Researcher: The target is an NlpC/P60 family protein from Paenibacillus sp. NEAU-GSW1, possibly a single domain of it, and the binder is a 66-residue minibinder.

Target sequence: MNYGKHFVGLRYRKHPPQRAMDCSSFVQSVYAKYGISLPRTAIEQSLFGSFVPKNDLRIGDLLFFYVPGKYPFKDIVGHVAIYAGNQTFIHCVAPYKVVITKMSKPYWKKTYLFSKRISALRANRY

Starting binder: MTPEEIRETDAEFESLLNDPRFKSPAARRLARMLRREFKTSRGEEQPVARRQLRAQLKYYQMLANQ

Structure prediction before any mutation:
């Protein structure tokens, strides 16, 4: 079962979700609309799902980045975004500020760590 | 990573989780999740993930020593 199609419309949203307070709460609220409960923090979210090669991204995949200066070590996950297609991602960069950013933008290209694809765990008995 | 490096890193996770200075329940839950992901990340195509997990381990070790 391919639930990835449920996220096709993400990049066409005119208004951000009202509860987008930081990067991971935005992701949490988006996935909650599709019945998937993700943990509160970006680090915890990064531990879910399966790794996705950068050249195999699909709308809805999670992108993880480090944030210079946030932790004493640069490989620690500090930010999360949702792949929105066409080499772009959607993410919350400040309370109530959700934007679409190109993956080629130098800051985000340099800070990129890895991507994950979340799949619902269900018994497929039907 | 070599098999020896993997065993050493897992032992470091265990030492952290047994350290009485590492008290936060939330941090301890996350450390257990990180250890589990480290042990199950068997593919060599995922070396970035192992570096990230080791970086997080070192961060918690630093916090425990404060």
């Amino acid at each position: 079962m391919n639930y990835g199609k449920h996220f096709v419309g993400l990049r066409y949203r005119k208004h951000p979700p009202q509860r987008a307070m930081d990067c991971s709460s935005f992701v949490q609220s988006v996935y909650a609309k599709y019945g998937i409960s993700l943990p509160r923090t970006a680090i915890e979210q990064s531990l879910f799902g399966s790794f996705v090669p950068k050249n195999d991204l699909r709308i809805g995949d999670l992108l993880f980045f480090y944030v210079p200066g946030k932790y004493p070590f640069k490989d620690i996950v500090g930010h999360v975004a949702i792949y929105a297609g066409n080499q772009t991602f959607i993410h919350c960069v400040a309370p109530y500020k959700v934007v679409i950013t190109k993956m080629s933008k130098p800051y985000w290209k340099k800070t990129y760590l890895f991507s994950k694809r979340i799949s619902a765990l269900r018994a497929n008995r039907y | 990573m070599t098999p020896e490096e993997i065993r050493e890193t897992d032992a470091e996770f265990e030492s952290l989780l047994n350290d009485p200075r590492f008290k936060s329940p939330a941090a301890r839950r996350l450390a257990r999740m990180l250890r589990r992901e480290f042990k199950t990340s068997r593919g060599e195509e995922q070396p970035v993930a192992r570096r990230q997990l080791r970086a997080q381990l070192k961060y918690y070790q630093m916090l425990a020593n404060q």

Where does the binder sit?

Modeller: Its helix 2 lies against the target's Ile43, Glu44 and Leu47 and reaches Lys116. Helix 3 runs from the target's Phe51, Leu113 and Phe114 to a loop spanning Tyr71 to Val77. Every structure and binding verdict here comes from computation, not measurement.

Researcher: Each step is compared with the running best, initially the starting binder. How's binding affected by K58R?

Modeller: It isn't, really, in the prediction. Lys58 on binder helix 3 rests against the target's Phe73, and arginine, also long and positive, does the same. The starting binder stays.

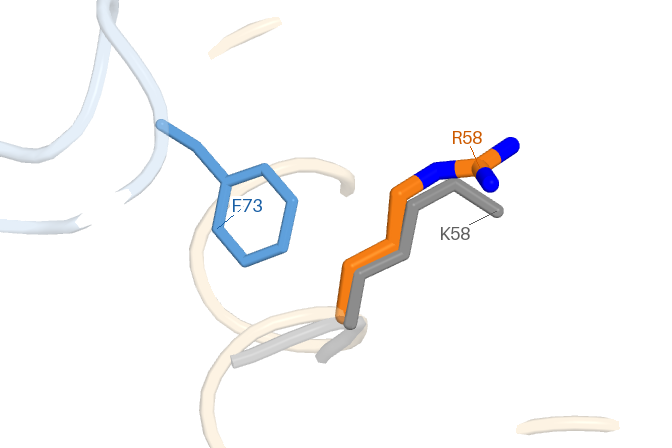
K58R beside target Phe73, with the old side chain gray, the new one orange and the target's residue blue. Here and below, any dashes link polar atoms that lie close in one sampled model; the text follows the consensus of the predictions, so the two can differ.

Researcher: Is R51V/K58I a gain or a loss for binding?

Modeller: A predicted loss, so it is dropped. Valine cannot form the salt bridge between Arg51, on binder helix 3, and target Asp75. That may matter, but the variant cannot be placed reliably on the target, and neither substitution can be blamed alone.

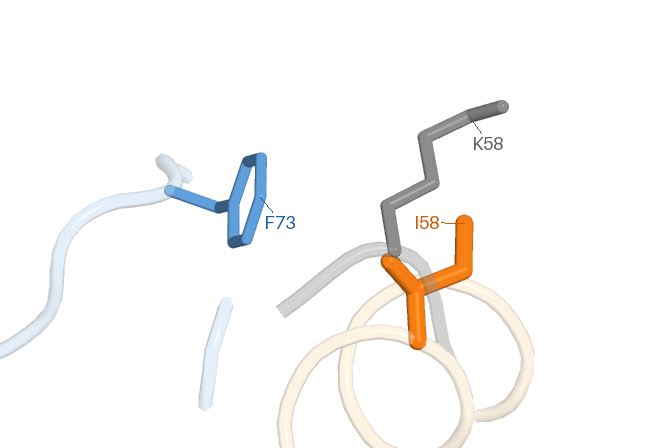
K58I beside target Phe73.

Researcher: How does E37Q/Q52F change affinity for the target?

Modeller: It is predicted to raise it, and the pair enters the running best. On binder helix 2, Gln37 keeps touching target Leu47 but gives up glutamate's salt bridge to Lys116. On helix 3, Phe52 keeps glutamine's contacts with target Val77 and Phe114 while leaving Asp75 and Ile76. An aromatic ring plausibly suits those nonpolar partners, though the credit belongs to the pair.

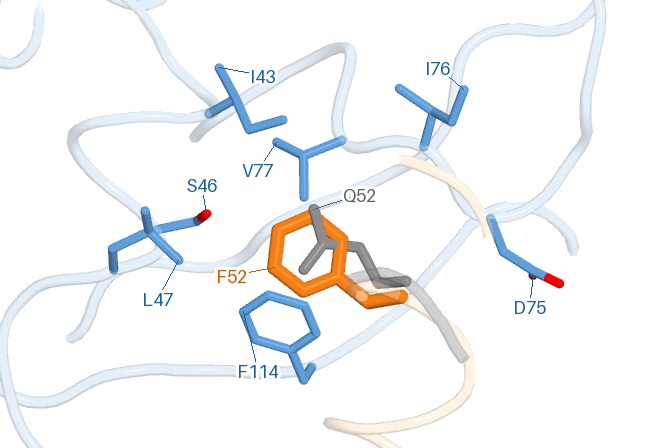
Q52F among target Asp75, Ile76, Val77 and Phe114.

Researcher: True or false: F52L/Y59F would boost the binder's affinity.

Modeller: False; predicted affinity goes down, so the binder keeps Phe52 and Tyr59. Its Leu52 touches target Asp75, Leu113 and Phe114 but loses Val77. Further along helix 3, Phe59 holds target Tyr71, Pro72 and Phe73 but loses Ile76. Either smaller side chain may fill its space less well.

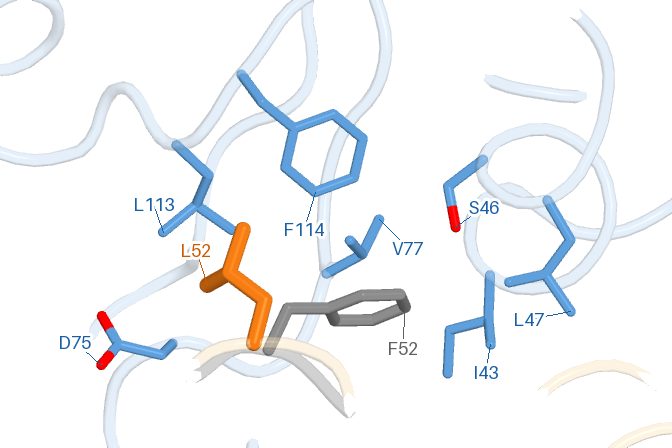
F52L among target Asp75, Val77, Leu113 and Phe114.

Researcher: How's binding affected by K58L?

Modeller: Negatively, by prediction, so lysine stays. Leucine still meets target Phe73, while binder Leu30 loses target Leu47 and binder Glu45 loses target Phe51. Position 58 may prefer a side chain with a polar tip, but the local contact doesn't explain the decline.

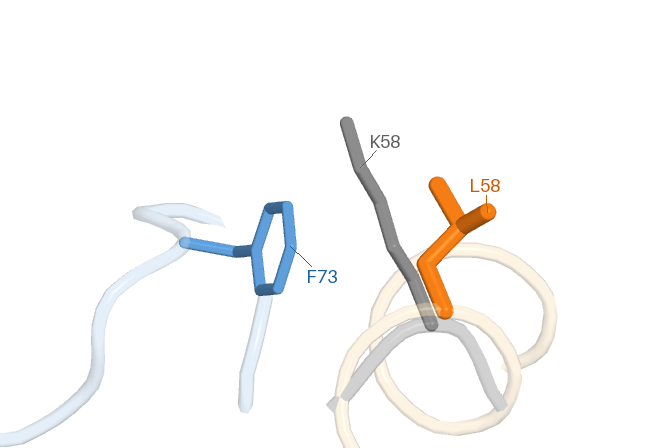
K58L beside target Phe73.

Researcher: In your view, is V48G a gain or a loss?

Modeller: A large predicted gain, and it joins the running best. Val48, early in binder helix 3, leans on target Phe114, whereas glycine only grazes Leu113 and Phe114. Meanwhile Gln46 in the binder's loop gains hydrogen bonds to the target's Val52 backbone and Tyr112, and settles against Phe114. Removing the side chain seemingly makes room for that loop to engage.

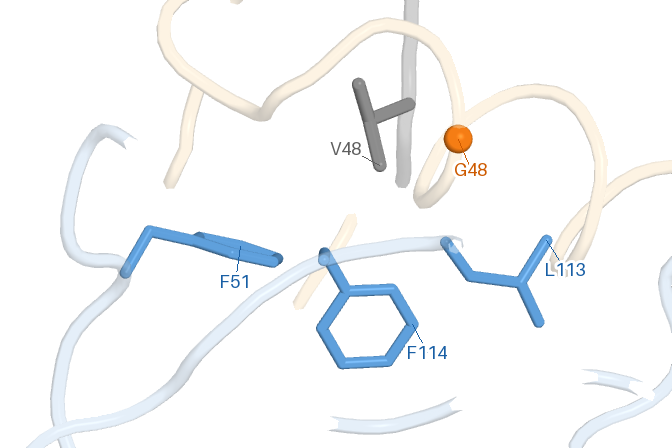
V48G near target Phe51, Leu113 and Phe114.

Researcher: How does M33L/A64I change affinity?

Modeller: It leaves modelled affinity about level, and is not kept. On binder helix 2, Met33 touches target Leu47 and Phe48, while leucine reaches only Leu47. Position 64 on helix 3 has no lasting target contact as either residue. Binder Gln46 loses its bond to target Tyr112 at no evident cost.

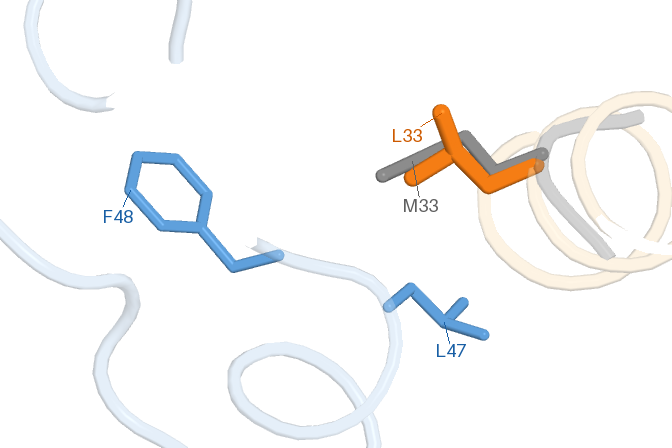
M33L beside target Leu47 and Phe48.

Researcher: True or false: L34M would boost affinity.

Modeller: False; predicted affinity stays level. Leu34 on binder helix 2 lies against target Leu47, and so does methionine. Either nonpolar chain seems adequate, and leucine remains.

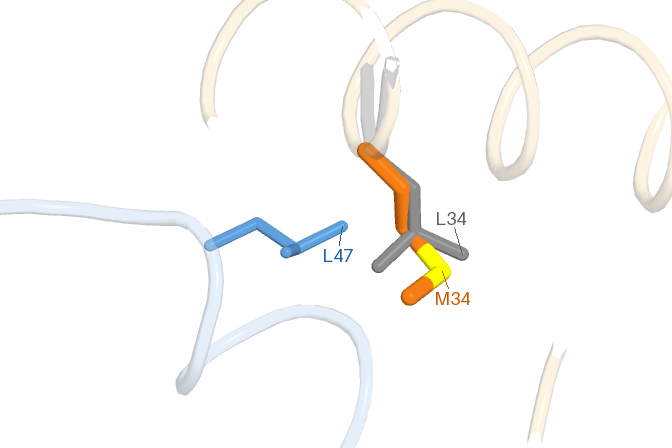
L34M beside target Leu47.

Researcher: How's binding affected by G48W?

Modeller: Very negatively, in the prediction. Tryptophan presses on target Phe51 and Phe114 where glycine makes scant contact, but the binder shifts. Its Gln46 loses the bond to the target's Val52 backbone. Its Gln37 loses target Leu47, along with a hydrogen bond to Lys116 present in the running best. Bulk here seems to displace more useful contacts, so glycine stays.

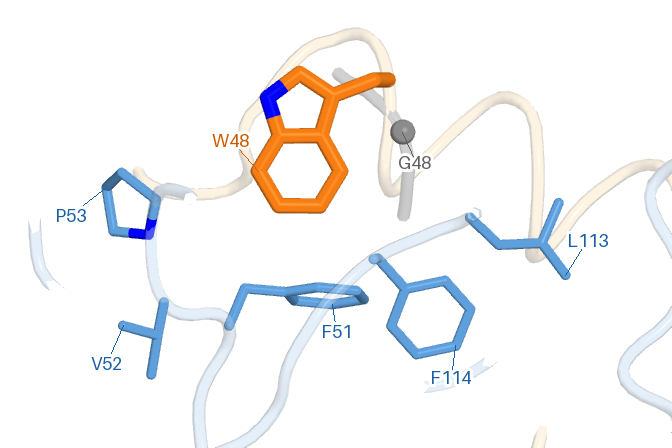
G48W near target Phe51, Val52, Leu113 and Phe114, with the old binder laid onto the new pose.

Researcher: Would you call G48M/M62V a gain or a loss?

Modeller: A large predicted loss, and neither is kept. Binder Met48 reaches target Leu113, while the binder's loop loses contacts with target Phe51, Tyr112 and Phe114. Late in helix 3, Val62 retains target Phe73 but lacks methionine's reach to Pro72. Crowding at position 48 fits the earlier steps, though valine may contribute.

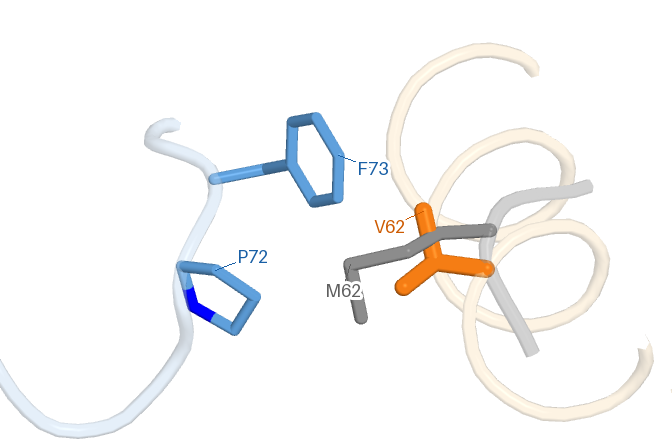
M62V beside target Pro72 and Phe73.

Researcher: How does Q37E/F52R change affinity?

Modeller: It is expected to lower it sharply, so the running best stands. Binder Glu37 keeps target Leu47 but loses Phe51 and the bond to Lys116. Binder Arg52 keeps target Phe114 but trades Ile76 and Val77 for Asp75 and Leu113, and binder Gln46 loses its hold. A charge in that nonpolar patch is a plausible cause, though it isn't isolated.

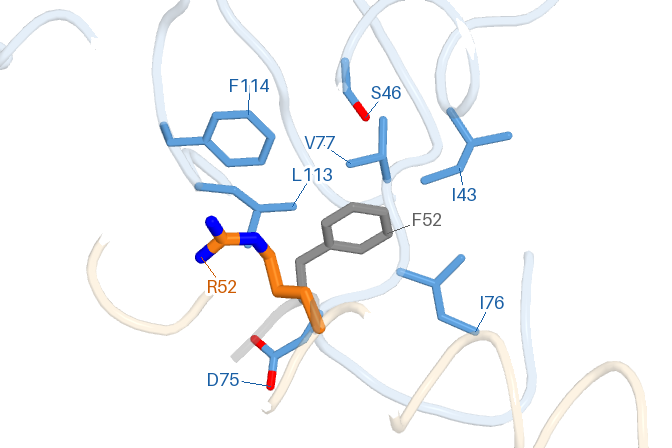
F52R among target Asp75, Ile76, Val77, Leu113 and Phe114.

Researcher: True or false: A49N/A55L would boost affinity.

Modeller: False; predicted affinity falls steeply, and both alanines stay. On binder helix 3, Ala49 sits against target Phe51 and Phe114, and Ala55 against target Asp75 and Ile76. The variant has no dependable placement, so its contacts are unknown. One or both positions may lack room for a larger side chain.

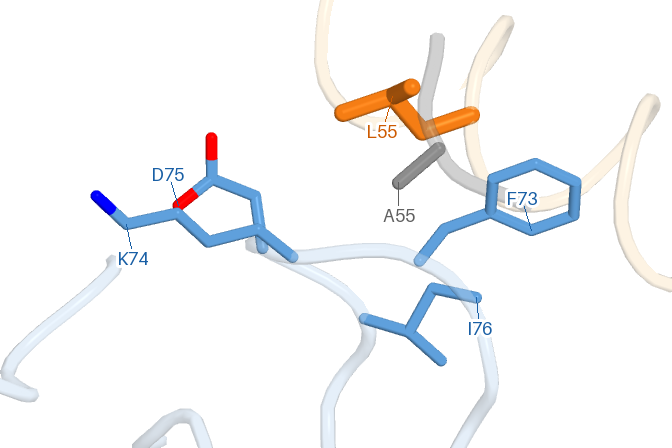
A55L near target Phe73, Lys74, Asp75 and Ile76.

Researcher: How's binding affected by K58R on the present running best?

Modeller: Hardly at all, by prediction. Arginine again takes over lysine's contact with target Phe73 without apparent benefit, and lysine is retained.

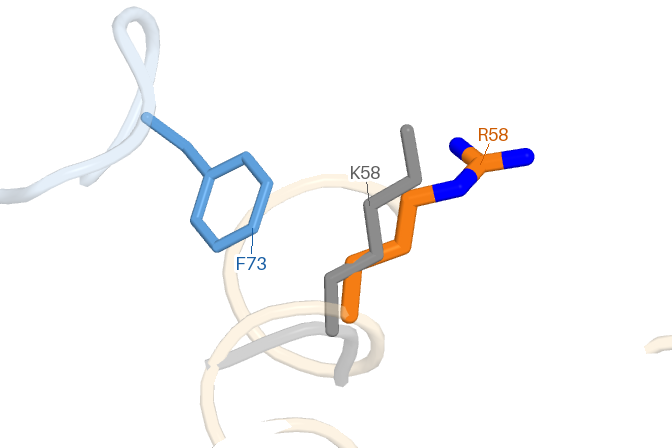
K58R beside target Phe73.

Researcher: Is F38L a gain or a loss?

Modeller: A large predicted loss, so phenylalanine stays. Neither residue at this position on binder helix 2 consistently touches the target, yet the binder moves. Its Met1 meets target Val93 and its Ile6 meets target Tyr107 and Trp108, while contacts with target Phe51 and Tyr112 are lost. Phe38 may support the binder's own shape and so position the interface indirectly.

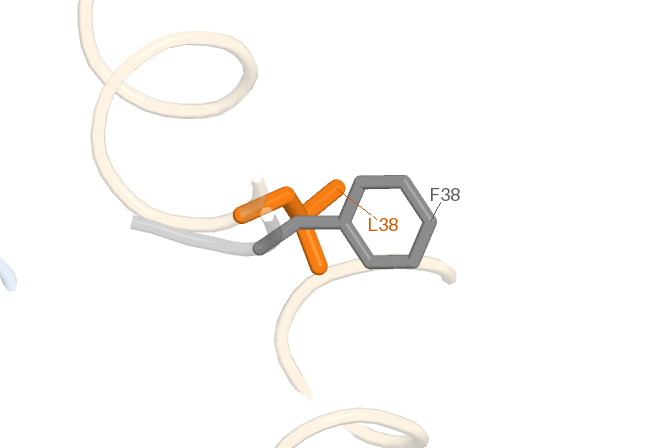
F38L, with no target residue close enough to be drawn.

Researcher: How does K58E change affinity?

Modeller: It is predicted to leave it about unchanged, and is not adopted. Glutamate lies against target Phe73 as lysine does. The sign of the charge appears unimportant, perhaps because the carbon stem makes the contact while the tip faces water.

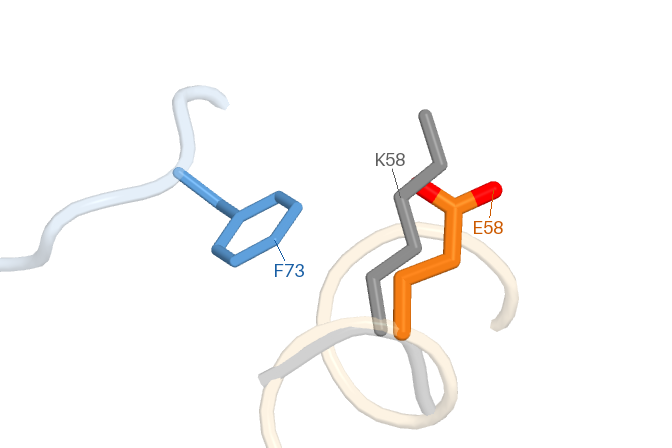
K58E beside target Phe73.

Researcher: True or false: M33H/Q56V would boost affinity.

Modeller: False; computed affinity drops a long way, and the pair is discarded. Binder His33 touches target Leu47, bonds to its backbone and reaches Tyr126, but loses methionine's contact with Phe48. On binder helix 3, Gln56 skims target Ile43 and Ile76, and valine only Ile76. Binder Gln37 also loses target Leu47. Valine's branching near the backbone suits helices poorly, but either substitution could be responsible.

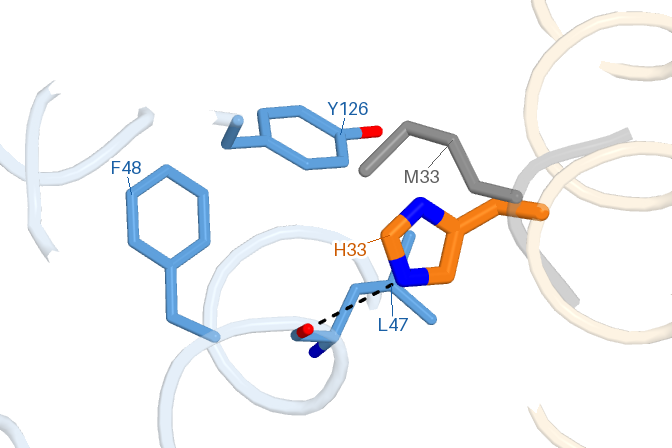
M33H near target Leu47, Phe48 and Tyr126.

Researcher: How's binding affected by L30F/Q37R?

Modeller: It isn't much, in the prediction, so neither is carried forward. On binder helix 2, Phe30 adds target Glu44 to leucine's contacts with Ile43 and Leu47. Binder Arg37 bonds to the target's Leu47 backbone, replacing glutamine's packing and its bond to Lys116. Elsewhere, binder Phe38 reaches target Phe51 and binder Arg51 bonds to the target's Tyr112 backbone, while binder Gln46 leaves target Phe114. The gains and losses may cancel.

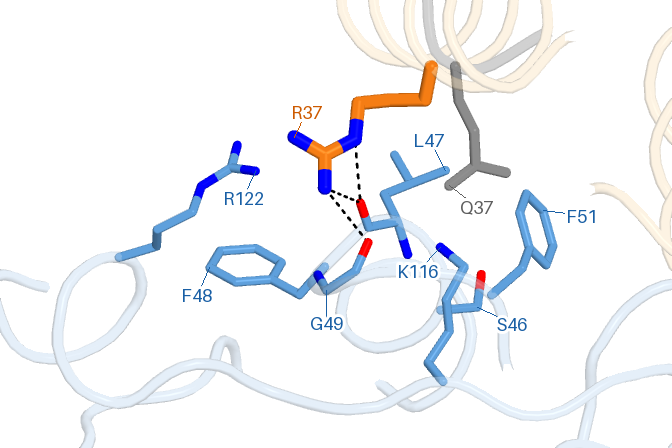
Q37R near target Leu47, Phe51 and Lys116.

Researcher: Is M33I/Q56F a gain or a loss, in your view?

Modeller: A large predicted loss, and the running best holds. Binder Ile33 keeps target Leu47 but swaps Phe48 for Tyr126, and binder Phe56, despite its size, merely brushes target Ile76. Binder Gln37 gains a bond to the target's Leu47 backbone, but contacts with target Ile43 and Phe51 are lost. Positions 33 and 56 again change together, so their effects cannot be separated.

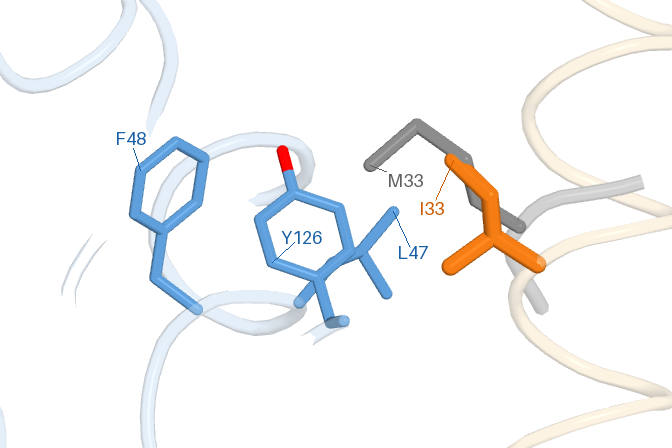
M33I near target Leu47, Phe48 and Tyr126.

Researcher: How does Q37Y change affinity?

Modeller: It lowers predicted affinity, so glutamine stays. Tyrosine preserves the contacts with target Leu47 and Phe51 and the bond to Lys116, and also leans on that lysine. Binder Gln46 gains target Phe51 as well. These contacts don't account for the decline.

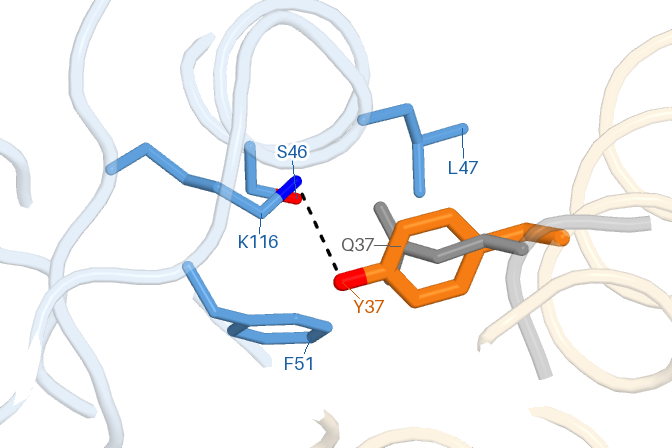
Q37Y near target Ser46, Leu47, Phe51 and Lys116.

Researcher: Which design is best overall?

Modeller: The one carrying E37Q/V48G/Q52F. It is predicted to bind far better than the start, and its interface is modelled with confidence.

Final binder: MTPEEIRETDAEFESLLNDPRFKSPAARRLARMLRRQFKTSRGEEQPGARRFLRAQLKYYQMLANQ

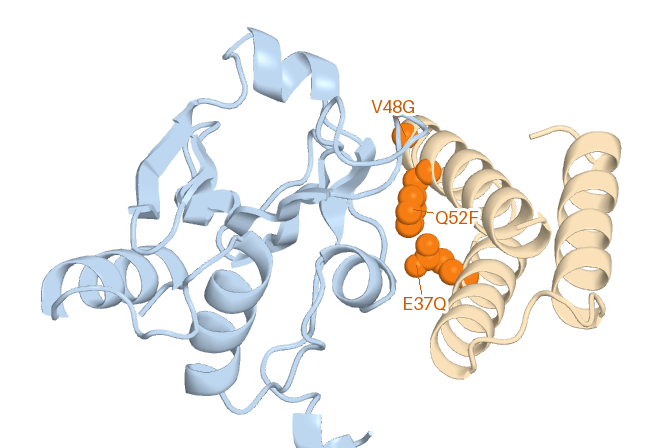
The whole final complex, with the target pale blue, the binder pale orange and the side chains that differ from the start as orange spheres.

Researcher: What does this target want from a binder?

Modeller: The predictions favor small residues where helix 3 comes close to the target. Binder Gly48 is the clearest case, apparently letting Gln46 bond to the target's Val52 backbone and Tyr112. Binder Ala49 and Ala55 fit that theme, though they are only changed together.

Between those alanines, the predictions favor Phe52 against target Ile76, Val77 and Phe114, also on evidence from paired substitutions. Binder Arg51 supplies a positive charge for target Asp75, while binder Tyr59 and Met62 cover the target's loop around Pro72 and Phe73. On helix 2, nonpolar side chains at 30, 33 and 34 gather around target Leu47, with some freedom of shape, and polar Gln37 bonds to target Lys116. Binder position 58 accepts either charge.

Researcher: And what should a design avoid?

Modeller: The predictions argue against bulk at binder position 48, tyrosine at 37, and leucine at 58 or at 38, even though Phe38 has no steady target contact. Paired substitutions also warn against leucine or arginine at 52, enlarging the two alanines, and changing 33 and 56 together. They favor a close fit of the whole binding face over extra contacts from any one side chain.